Researcher: The starting design is a nanobody against a DUF5615 domain-containing protein from Sphingomonas.

Target: MKLLADQNVHRRVVLRLRDAGYDVEFILETMPGRLDEQILARPDIGELVFITGDKGFGRWIFDLGLPRPLSILYSRLPQPDWADTADRLLRILEEGVAPGQMITITKDGERTKPFPLGASNG

Starting design: QVQLQESGGGLVQAGGSLRLSCAASGNISSFAAMGWYRQAPGKERELVASIILSGRTYYADSVKGRFTISRDNAKNTVYLQMNSLKPEDTAVYYCAAAKEVWRGGGIVPESDFTYWGQGTQVTVSS

Co-folded model of the target and the binder:
Amino acid sequence: MKLLADQNVHRRVVLRLRDAGYDVEFILETMPGRLDEQILARPDIGELVFITGDKGFGRWIFDLGLPRPLSILYSRLPQPDWADTADRLLRILEEGVAPGQMITITKDGERTKPFPLGASNG
Amino acid sequence: QVQLQESGGGLVQAGGSLRLSCAASGNISSFAAMGWYRQAPGKERELVASIILSGRTYYADSVKGRFTISRDNAKNTVYLQMNSLKPEDTAVYYCAAAKEVWRGGGIVPESDFTYWGQGTQVTVSS
């Protein structure tokens, strides 16, 4: 399982996930300055679990039906809470991430929403 | 707009069986959970059974071992096989669906079910 972290993910979160043994590509390192639609246009996007703090990716999948990652982990936790964000992501990853889902991380827990029907990764 | 349509209700003798079906139509979307509620005359609506996308099920104690819920995830369709029916099972049965649920939670709360069918009457005669 390969992870792709959006540029709005705190660098310390990325480092913590790598330290736990996960294969994490960080967009600030490999795709600096790229637009969201360029990220979703990657040929390998369907094999990646995408981590973001940006609500805009939901619009791409649920409203527009554009190419989709394997699943999305969307954190709504504040940026100063990077350690809590990392801990929550590690727990979710250890429990397992089913394909075709958006998992939204809030202070109250995690909500999960399946992608629309017709997903190639289902 | 998503619509849920139940079918398979009717009149049956005690000890008999029925199979309810519920299909989503319209602006089709995947549901994190689907389920069946029932309401008998003079009683509050109660959860009968639910199933989440991963396949985990819940059953009310009054129907365990007699009813089986299943779903076809590709079609957003849920089924309720009702065996060994009793007069106490007489009610209007409603299909319900939730677009999202709490991850790792227990029973899906009624408040998560935001889509509801019109209901189908099940009558079990003694």

How does it sit?

Modeller: Numbering sequentially along each chain, CDR3 residues 100 to 103 run beside the target strand around Glu110 to Thr112, with backbone hydrogen bonds between them. Binder Ser30, Ala32 and Leu53 rest against target Pro114. All structures and binding effects here come from computation, not measurement.

Researcher: Binder Arg103 forms a salt bridge with target Glu95, hydrogen-bonds to the backbones of Ile92, Gly96 and Glu110, and packs against Ile92, Ile103 and Glu110. True or false: Arg103Thr is predicted to bind less tightly than the starting design.

Modeller: True, far less tightly, and no reliable pose emerges. Threonine is short and neutral, so it probably cannot replace arginine's reach and charge. The starting design remains the parent.

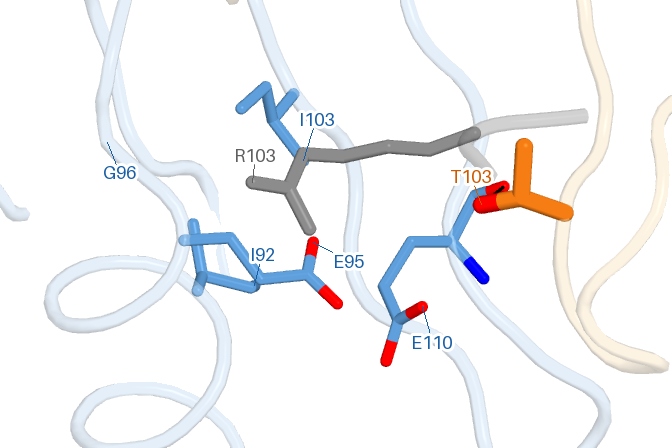
Arg103Thr near target Ile92, Glu95 and Glu110, with the old side chain gray, the new one orange and target residues blue. Each close-up shows one of several predicted models, with close polar atoms joined by dashes; the text goes by what most predictions agree on, which may be fewer bonds.

Researcher: Tell me what Arg56Tyr, Lys99Arg, Val101Ile and Gly104Asn together do to predicted affinity. Positions 56 and 104 lack steady contacts, Lys99 sits near the target's like-charged Lys113, and Val101 pairs backbones with Thr112.

Modeller: They raise it, making this the parent. Tyr56 meets target Glu95, Arg99 grazes Thr112 and Pro114, Ile101 adds packing on Thr112, and Asn104 lies against Asp108 and Gly109. The pose shifts: binder Leu53 moves to target Ala98 and Gln101, and Ser54 hydrogen-bonds to the Glu95 backbone. Broader contact may help, though no single mutation can be credited.

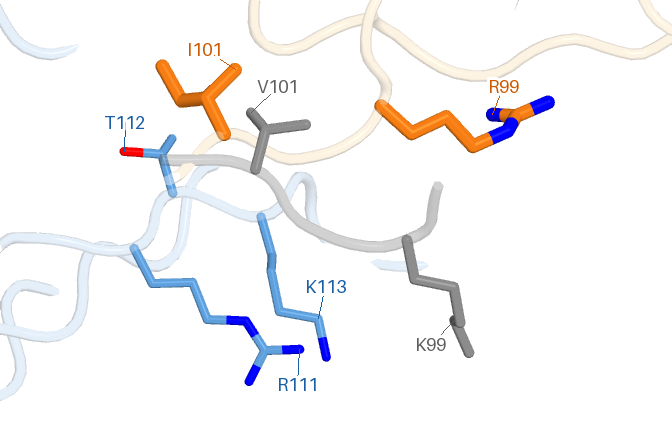
Val101Ile and Lys99Arg beside target Arg111, Thr112 and Lys113.

Researcher: Determine whether predicted binding rises after Ser29Met, Ser54Ala, Glu100Asp and Arg103Tyr. Ser29 grazes target Pro114, Ser54 hydrogen-bonds to the Glu95 and Gly96 backbones, and Glu100 and Arg103 form salt bridges with Arg111 and Glu95, respectively.

Modeller: No, it falls sharply, leaving the placement uncertain. Losing the hydroxyl at 54 and the charge at 103 could each contribute.

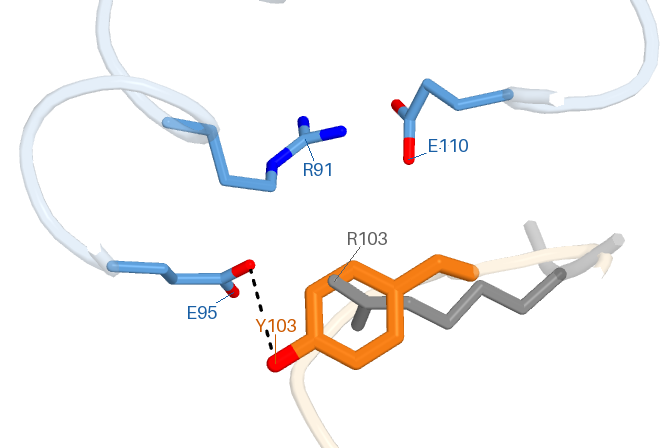
Arg103Tyr near target Arg91, Glu95 and Glu110.

Researcher: Suppose Arg99Lys and Ile101Lys are introduced. Arg99 lightly touches target Thr112 and Pro114, while Ile101 pairs and packs with Thr112. What happens?

Modeller: Predicted binding weakens greatly, with no dependable pose. Lysine at 101 may be unwelcome because it brings positive charge toward a strand already carrying Arg111 and Lys113.

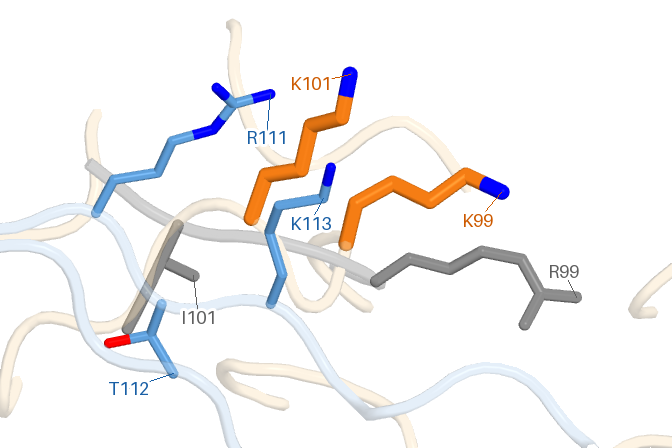
Ile101Lys and Arg99Lys overlaid on the parent's pose, by target Arg111, Thr112 and Lys113.

Researcher: Do Leu53Thr, Ser54Arg, Glu100Gly and Arg103Gln make the binder stick better? Leu53 packs against target Ala98 and Gln101, Ser54 against Gly96 and Val97, and the other two hold the salt bridges.

Modeller: No, predicted binding is much worse, and the binder finds no clear position. Both bridging charges disappear while a bulky residue replaces a small one, so several causes are plausible.

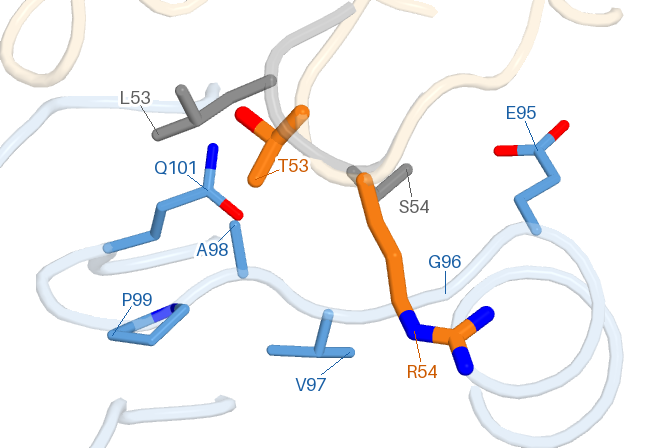
Ser54Arg and Leu53Thr overlaid on the parent's pose, along target Glu95 to Pro99 and Gln101.

Researcher: Ser29 only brushes target Pro114, and binder Asp112 now has no steady partner. True or false: Ser29Asp with Asp112Glu is predicted to bind less tightly than the parent.

Modeller: False, it is predicted to bind more tightly and becomes the parent. Asp29 packs against target Leu117 and hydrogen-bonds to its backbone, while Glu112 just reaches Arg111. Carboxylates suit both a backbone NH and an arginine, so either mutation could help.

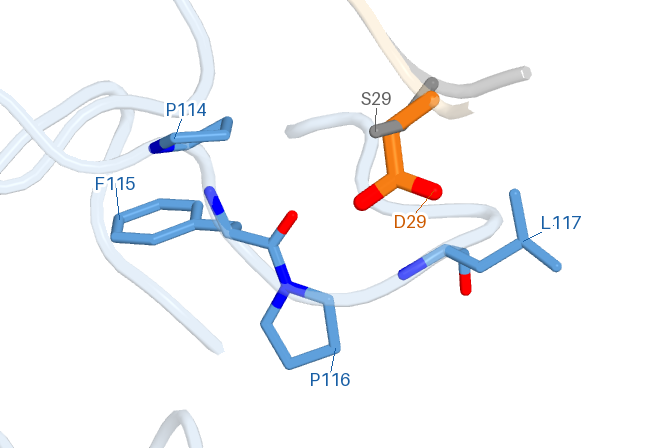
Ser29Asp beside target Pro114 to Leu117.

Researcher: Tell me what Asp29Met, Ser54Trp, Tyr56His and Ile101Glu do. The old residues contact target Leu117, the stretch from Glu95 to Val97, Glu95 and Thr112, respectively.

Modeller: They lower predicted affinity steeply, and no trustworthy pose remains. Tryptophan may crowd the backbone that serine approaches closely, but the other mutations also disturb contacts.

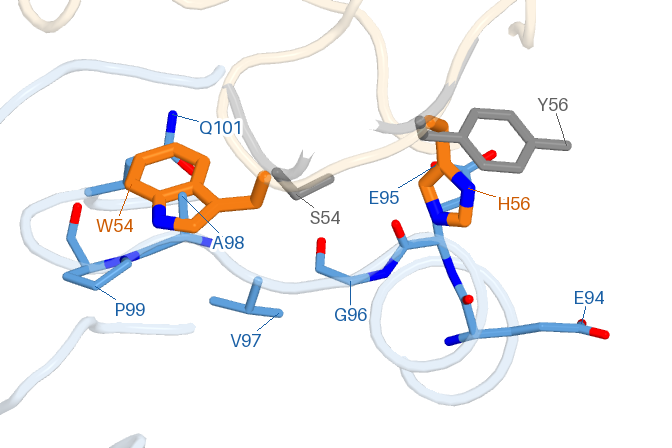
Ser54Trp and Tyr56His overlaid on the parent's pose, near target Glu94 to Pro99 and Gln101.

Researcher: Determine whether predicted binding rises after Ile52Leu. This CDR2 isoleucine has no steady target contact.

Modeller: Yes, it rises, and the design becomes the parent. Leu52 only skims target Glu95, and binder Ser54 loses its hydrogen bond to target Gly96, so the contacts don't explain the gain.

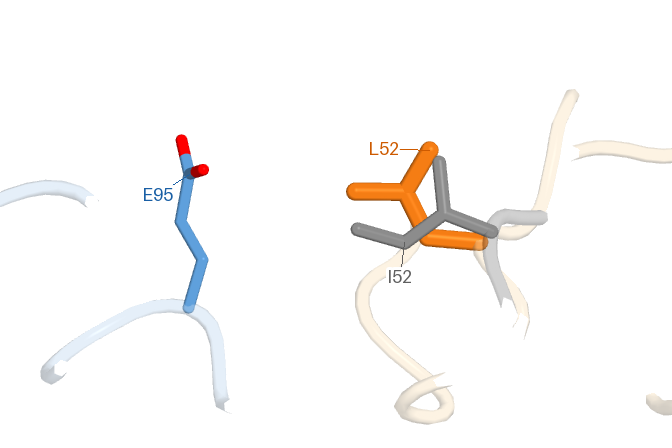
Ile52Leu near target Glu95.

Researcher: Suppose we introduce Asp29Asn, Arg99Ser, Ile101Val and Gly105Ser. The first three residues pack against target Leu117, Pro114 and Thr112, respectively, while Gly105 grazes Arg91 and Glu110.

Modeller: Binding is expected to weaken greatly. Asn29 and Ser99 merely brush target Pro114, Val101 keeps only its backbone pairing, and Ser105 has no steady contact. Binder Ser54 also loses its bond to target Glu95. New contacts from binder Asn27, Ala32 and Asn104 apparently fail to compensate.

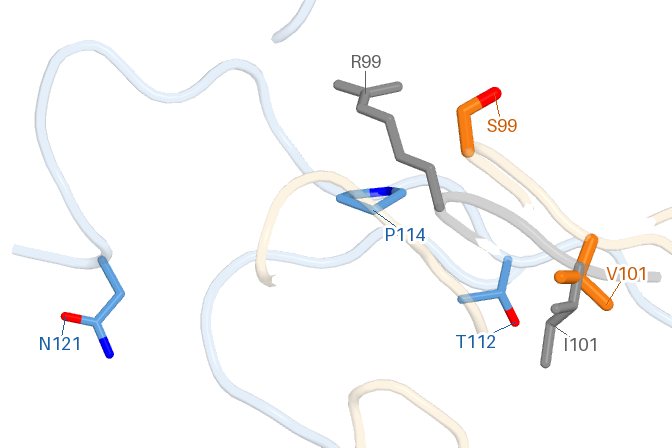
Ile101Val and Arg99Ser with target Thr112, Pro114 and Asn121.

Researcher: Do Asn27Gln, Arg99Lys, Arg103Leu and Gly105Phe improve binding? Asn27 has no steady partner, Arg99 rests on target Pro114, Arg103 now bridges both Glu95 and Glu110, and Gly105 skims Arg91 and Glu110.

Modeller: No, predicted binding is far worse, without a credible pose. Leucine cannot pair with those glutamates, and phenylalanine may crowd the same charged patch.

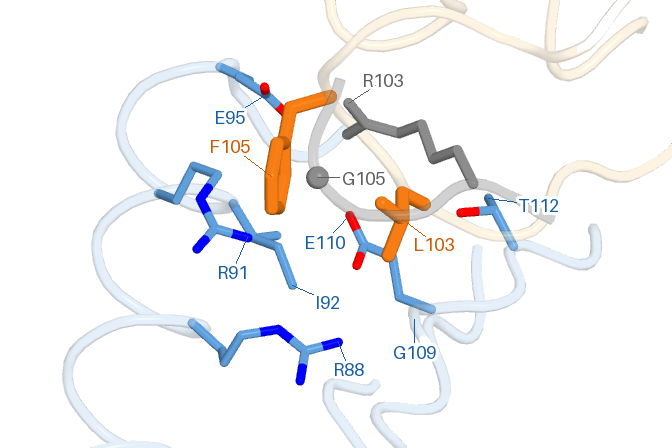
Arg103Leu and Gly105Phe overlaid on the parent's pose, near target Arg91, Glu95 and Glu110.

Researcher: Leu53 packs against target Ala98 and Gln101, and Gly105 lies just within reach of Arg91 and Glu110. True or false: Leu53Pro with Gly105Asp is predicted to bind less tightly.

Modeller: True, by a wide margin. Pro53 keeps Gln101 but loses Ala98, and Asp105 finds no lasting partner, though binder Asn104 gains a bond to the target's Asp108 backbone. Adding proline and removing glycine both restrict the backbone, which may strain the loops.

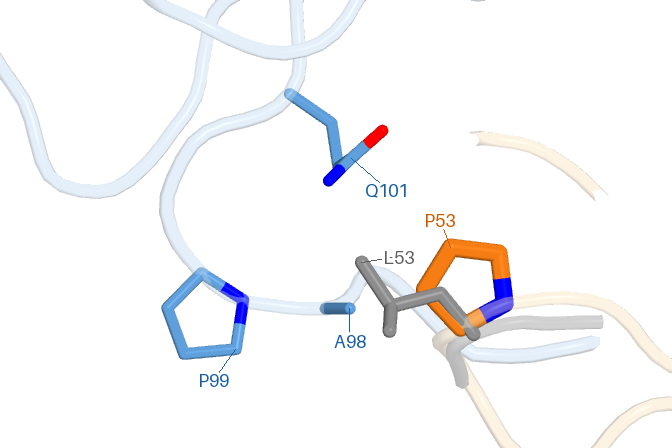
Leu53Pro beside target Ala98, Pro99 and Gln101.

Researcher: Tell me what Asp29Leu and Glu100Asp do. Asp29 touches target Leu117, while Glu100 bridges to Arg111 and packs against Lys113.

Modeller: They lower predicted affinity. Leu29 only grazes target Pro114, and Asp100 keeps Lys113 but loses the salt bridge, probably because it is a methylene shorter. Binder Ser54's bond to target Glu95 also goes.

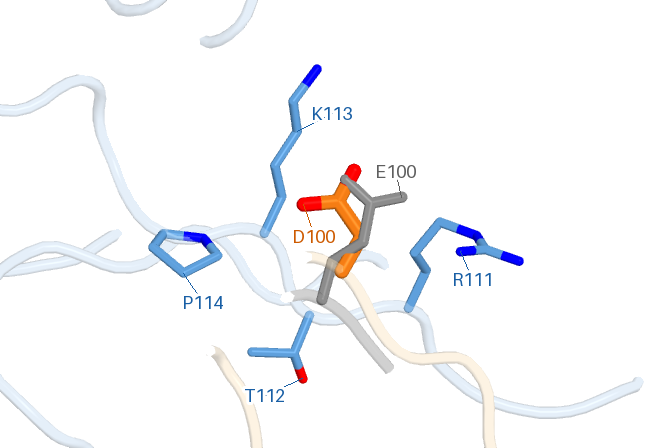
Glu100Asp alongside target Arg111 to Pro114.

Researcher: Determine whether predicted binding rises after Tyr56Phe and Arg103Tyr. Tyr56 lies against target Glu95, and Arg103 bridges Glu95 and Glu110.

Modeller: No, it falls heavily, and the pose is unresolved. Losing arginine's charge is the likelier cause, given Arg103Thr, but the missing hydroxyl at 56 may matter too.

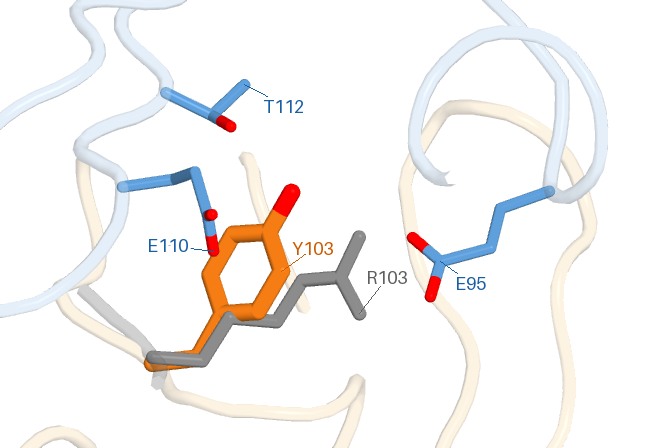
Arg103Tyr near target Glu95, Glu110 and Thr112.

Researcher: Suppose Tyr56Trp, Glu100Asp, Ile101Thr and Trp102Tyr go in. The old residues contact target Glu95, Arg111 with Lys113, Thr112 and Gly109, respectively.

Modeller: Binding is expected to weaken. Trp56 retains Glu95, and Tyr102 hydrogen-bonds to target Thr106 and the Gly109 backbone while packing along Gly109 to Arg111. However, Asp100 loses the salt bridge and Thr101 the packing on Thr112, which may outweigh those additions.

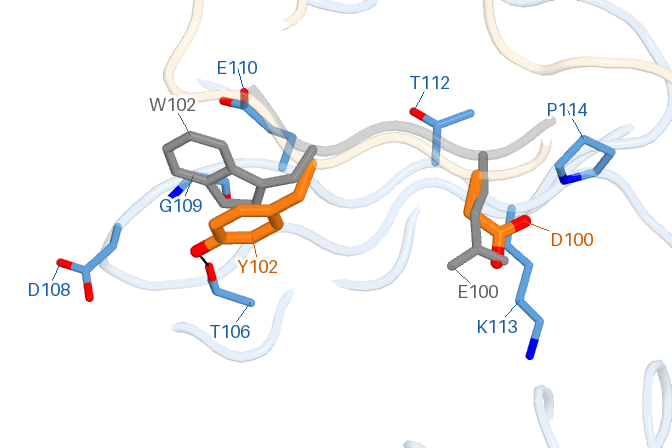
Trp102Tyr and Glu100Asp with target Thr106, Gly109, Glu110 and Lys113.

Researcher: Does Phe113Tyr make the binder stick better? This CDR3 residue has no steady target contact.

Modeller: No, predicted binding stays roughly level, so the parent is kept. Tyrosine makes no steady contact either, presumably leaving its hydroxyl nothing on the target to engage.

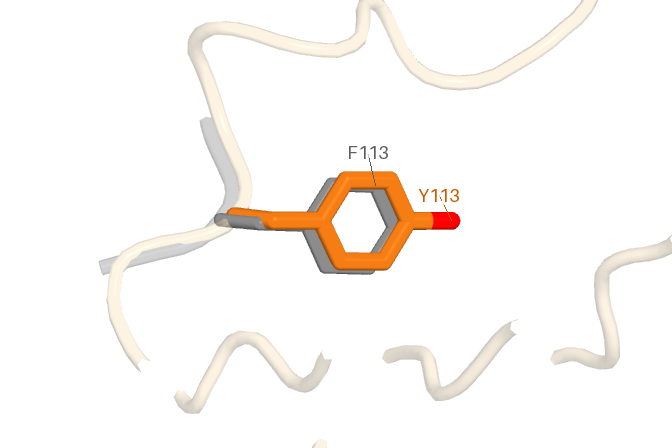
Phe113Tyr, with no target residue close enough to draw.

Researcher: Asp29 rests against target Leu117, and Ile101 pairs and packs with Thr112. True or false: Asp29Phe with Ile101Val is predicted to bind less tightly.

Modeller: True, much less tightly. Phe29 merely skims target Pro114, Val101 keeps the pairing without the packing, and binder Ser54 loses its bond to target Glu95. Isoleucine's extra carbon may help seat the loop, though the mutation at 29 could be responsible.

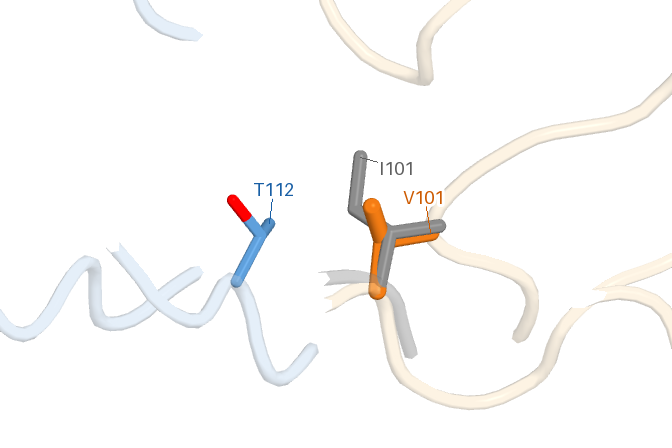
Ile101Val beside target Thr112.

Researcher: Tell me what Tyr56Asn, Arg99Ser, Ile101Val and Arg103Tyr do. The old residues meet target Glu95, Pro114, Thr112 and both Glu95 and Glu110, respectively.

Modeller: They lower predicted affinity greatly. Asn56 still touches Glu95, but packing thins at 99 and 101. Tyr103 keeps backbone pairing with target Glu110 and hydrogen-bonds to Thr112, yet forms no salt bridge. Binder Ser54 loses its hold on target Glu95 and Gly96. Backbone pairing alone seems insufficient.

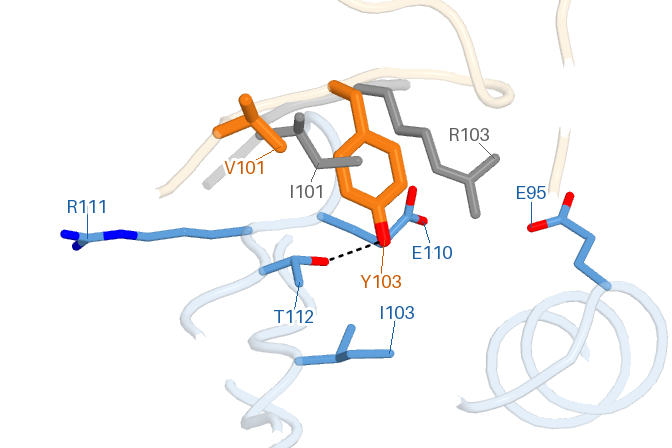
Arg103Tyr and Ile101Val among target Glu95, Ile103 and Glu110 to Thr112.

Researcher: Which design is best overall, and what does this target want?

Modeller: The parent established by Ile52Leu, which also carries Ser29Asp, Arg56Tyr, Lys99Arg, Val101Ile, Gly104Asn and Asp112Glu. It is predicted to bind far better than the start, with a confidently modelled interface.

Final design: QVQLQESGGGLVQAGGSLRLSCAASGNIDSFAAMGWYRQAPGKERELVASILLSGYTYYADSVKGRFTISRDNAKNTVYLQMNSLKPEDTAVYYCAAAREIWRNGGIVPESEFTYWGQGTQVTVSS

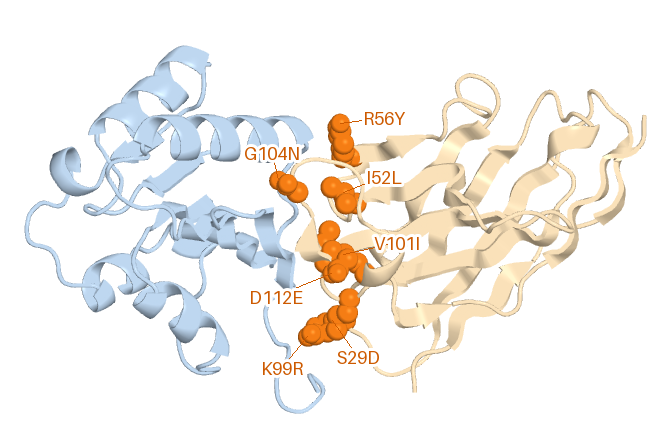
The final complex, target pale blue and binder pale orange, with side chains that differ from the start as orange spheres.

Modeller: The predictions favor a CDR3 that pairs backbones with target Glu110 and Thr112 and complements the nearby charges. That means arginine at binder 103 for target Glu95 and Glu110, and glutamate at 100, long enough to reach Arg111. Ile101 packs against target Thr112, Arg99 against Pro114 and Trp102 against Gly109.

Around that core, they favor Asp29 at target Leu117, and a CDR2 with Leu52, hydrophobic Leu53 against target Ala98 and Gln101, small polar Ser54 at the Glu95 backbone, and Tyr56 against Glu95.

Above all, the predictions argue against removing Arg103. They also disfavor shortening Glu100, shrinking or charging Ile101, and replacing Asp29, Leu53, Ser54 or Gly105, though those warnings are less certain because each comes from designs with several mutations.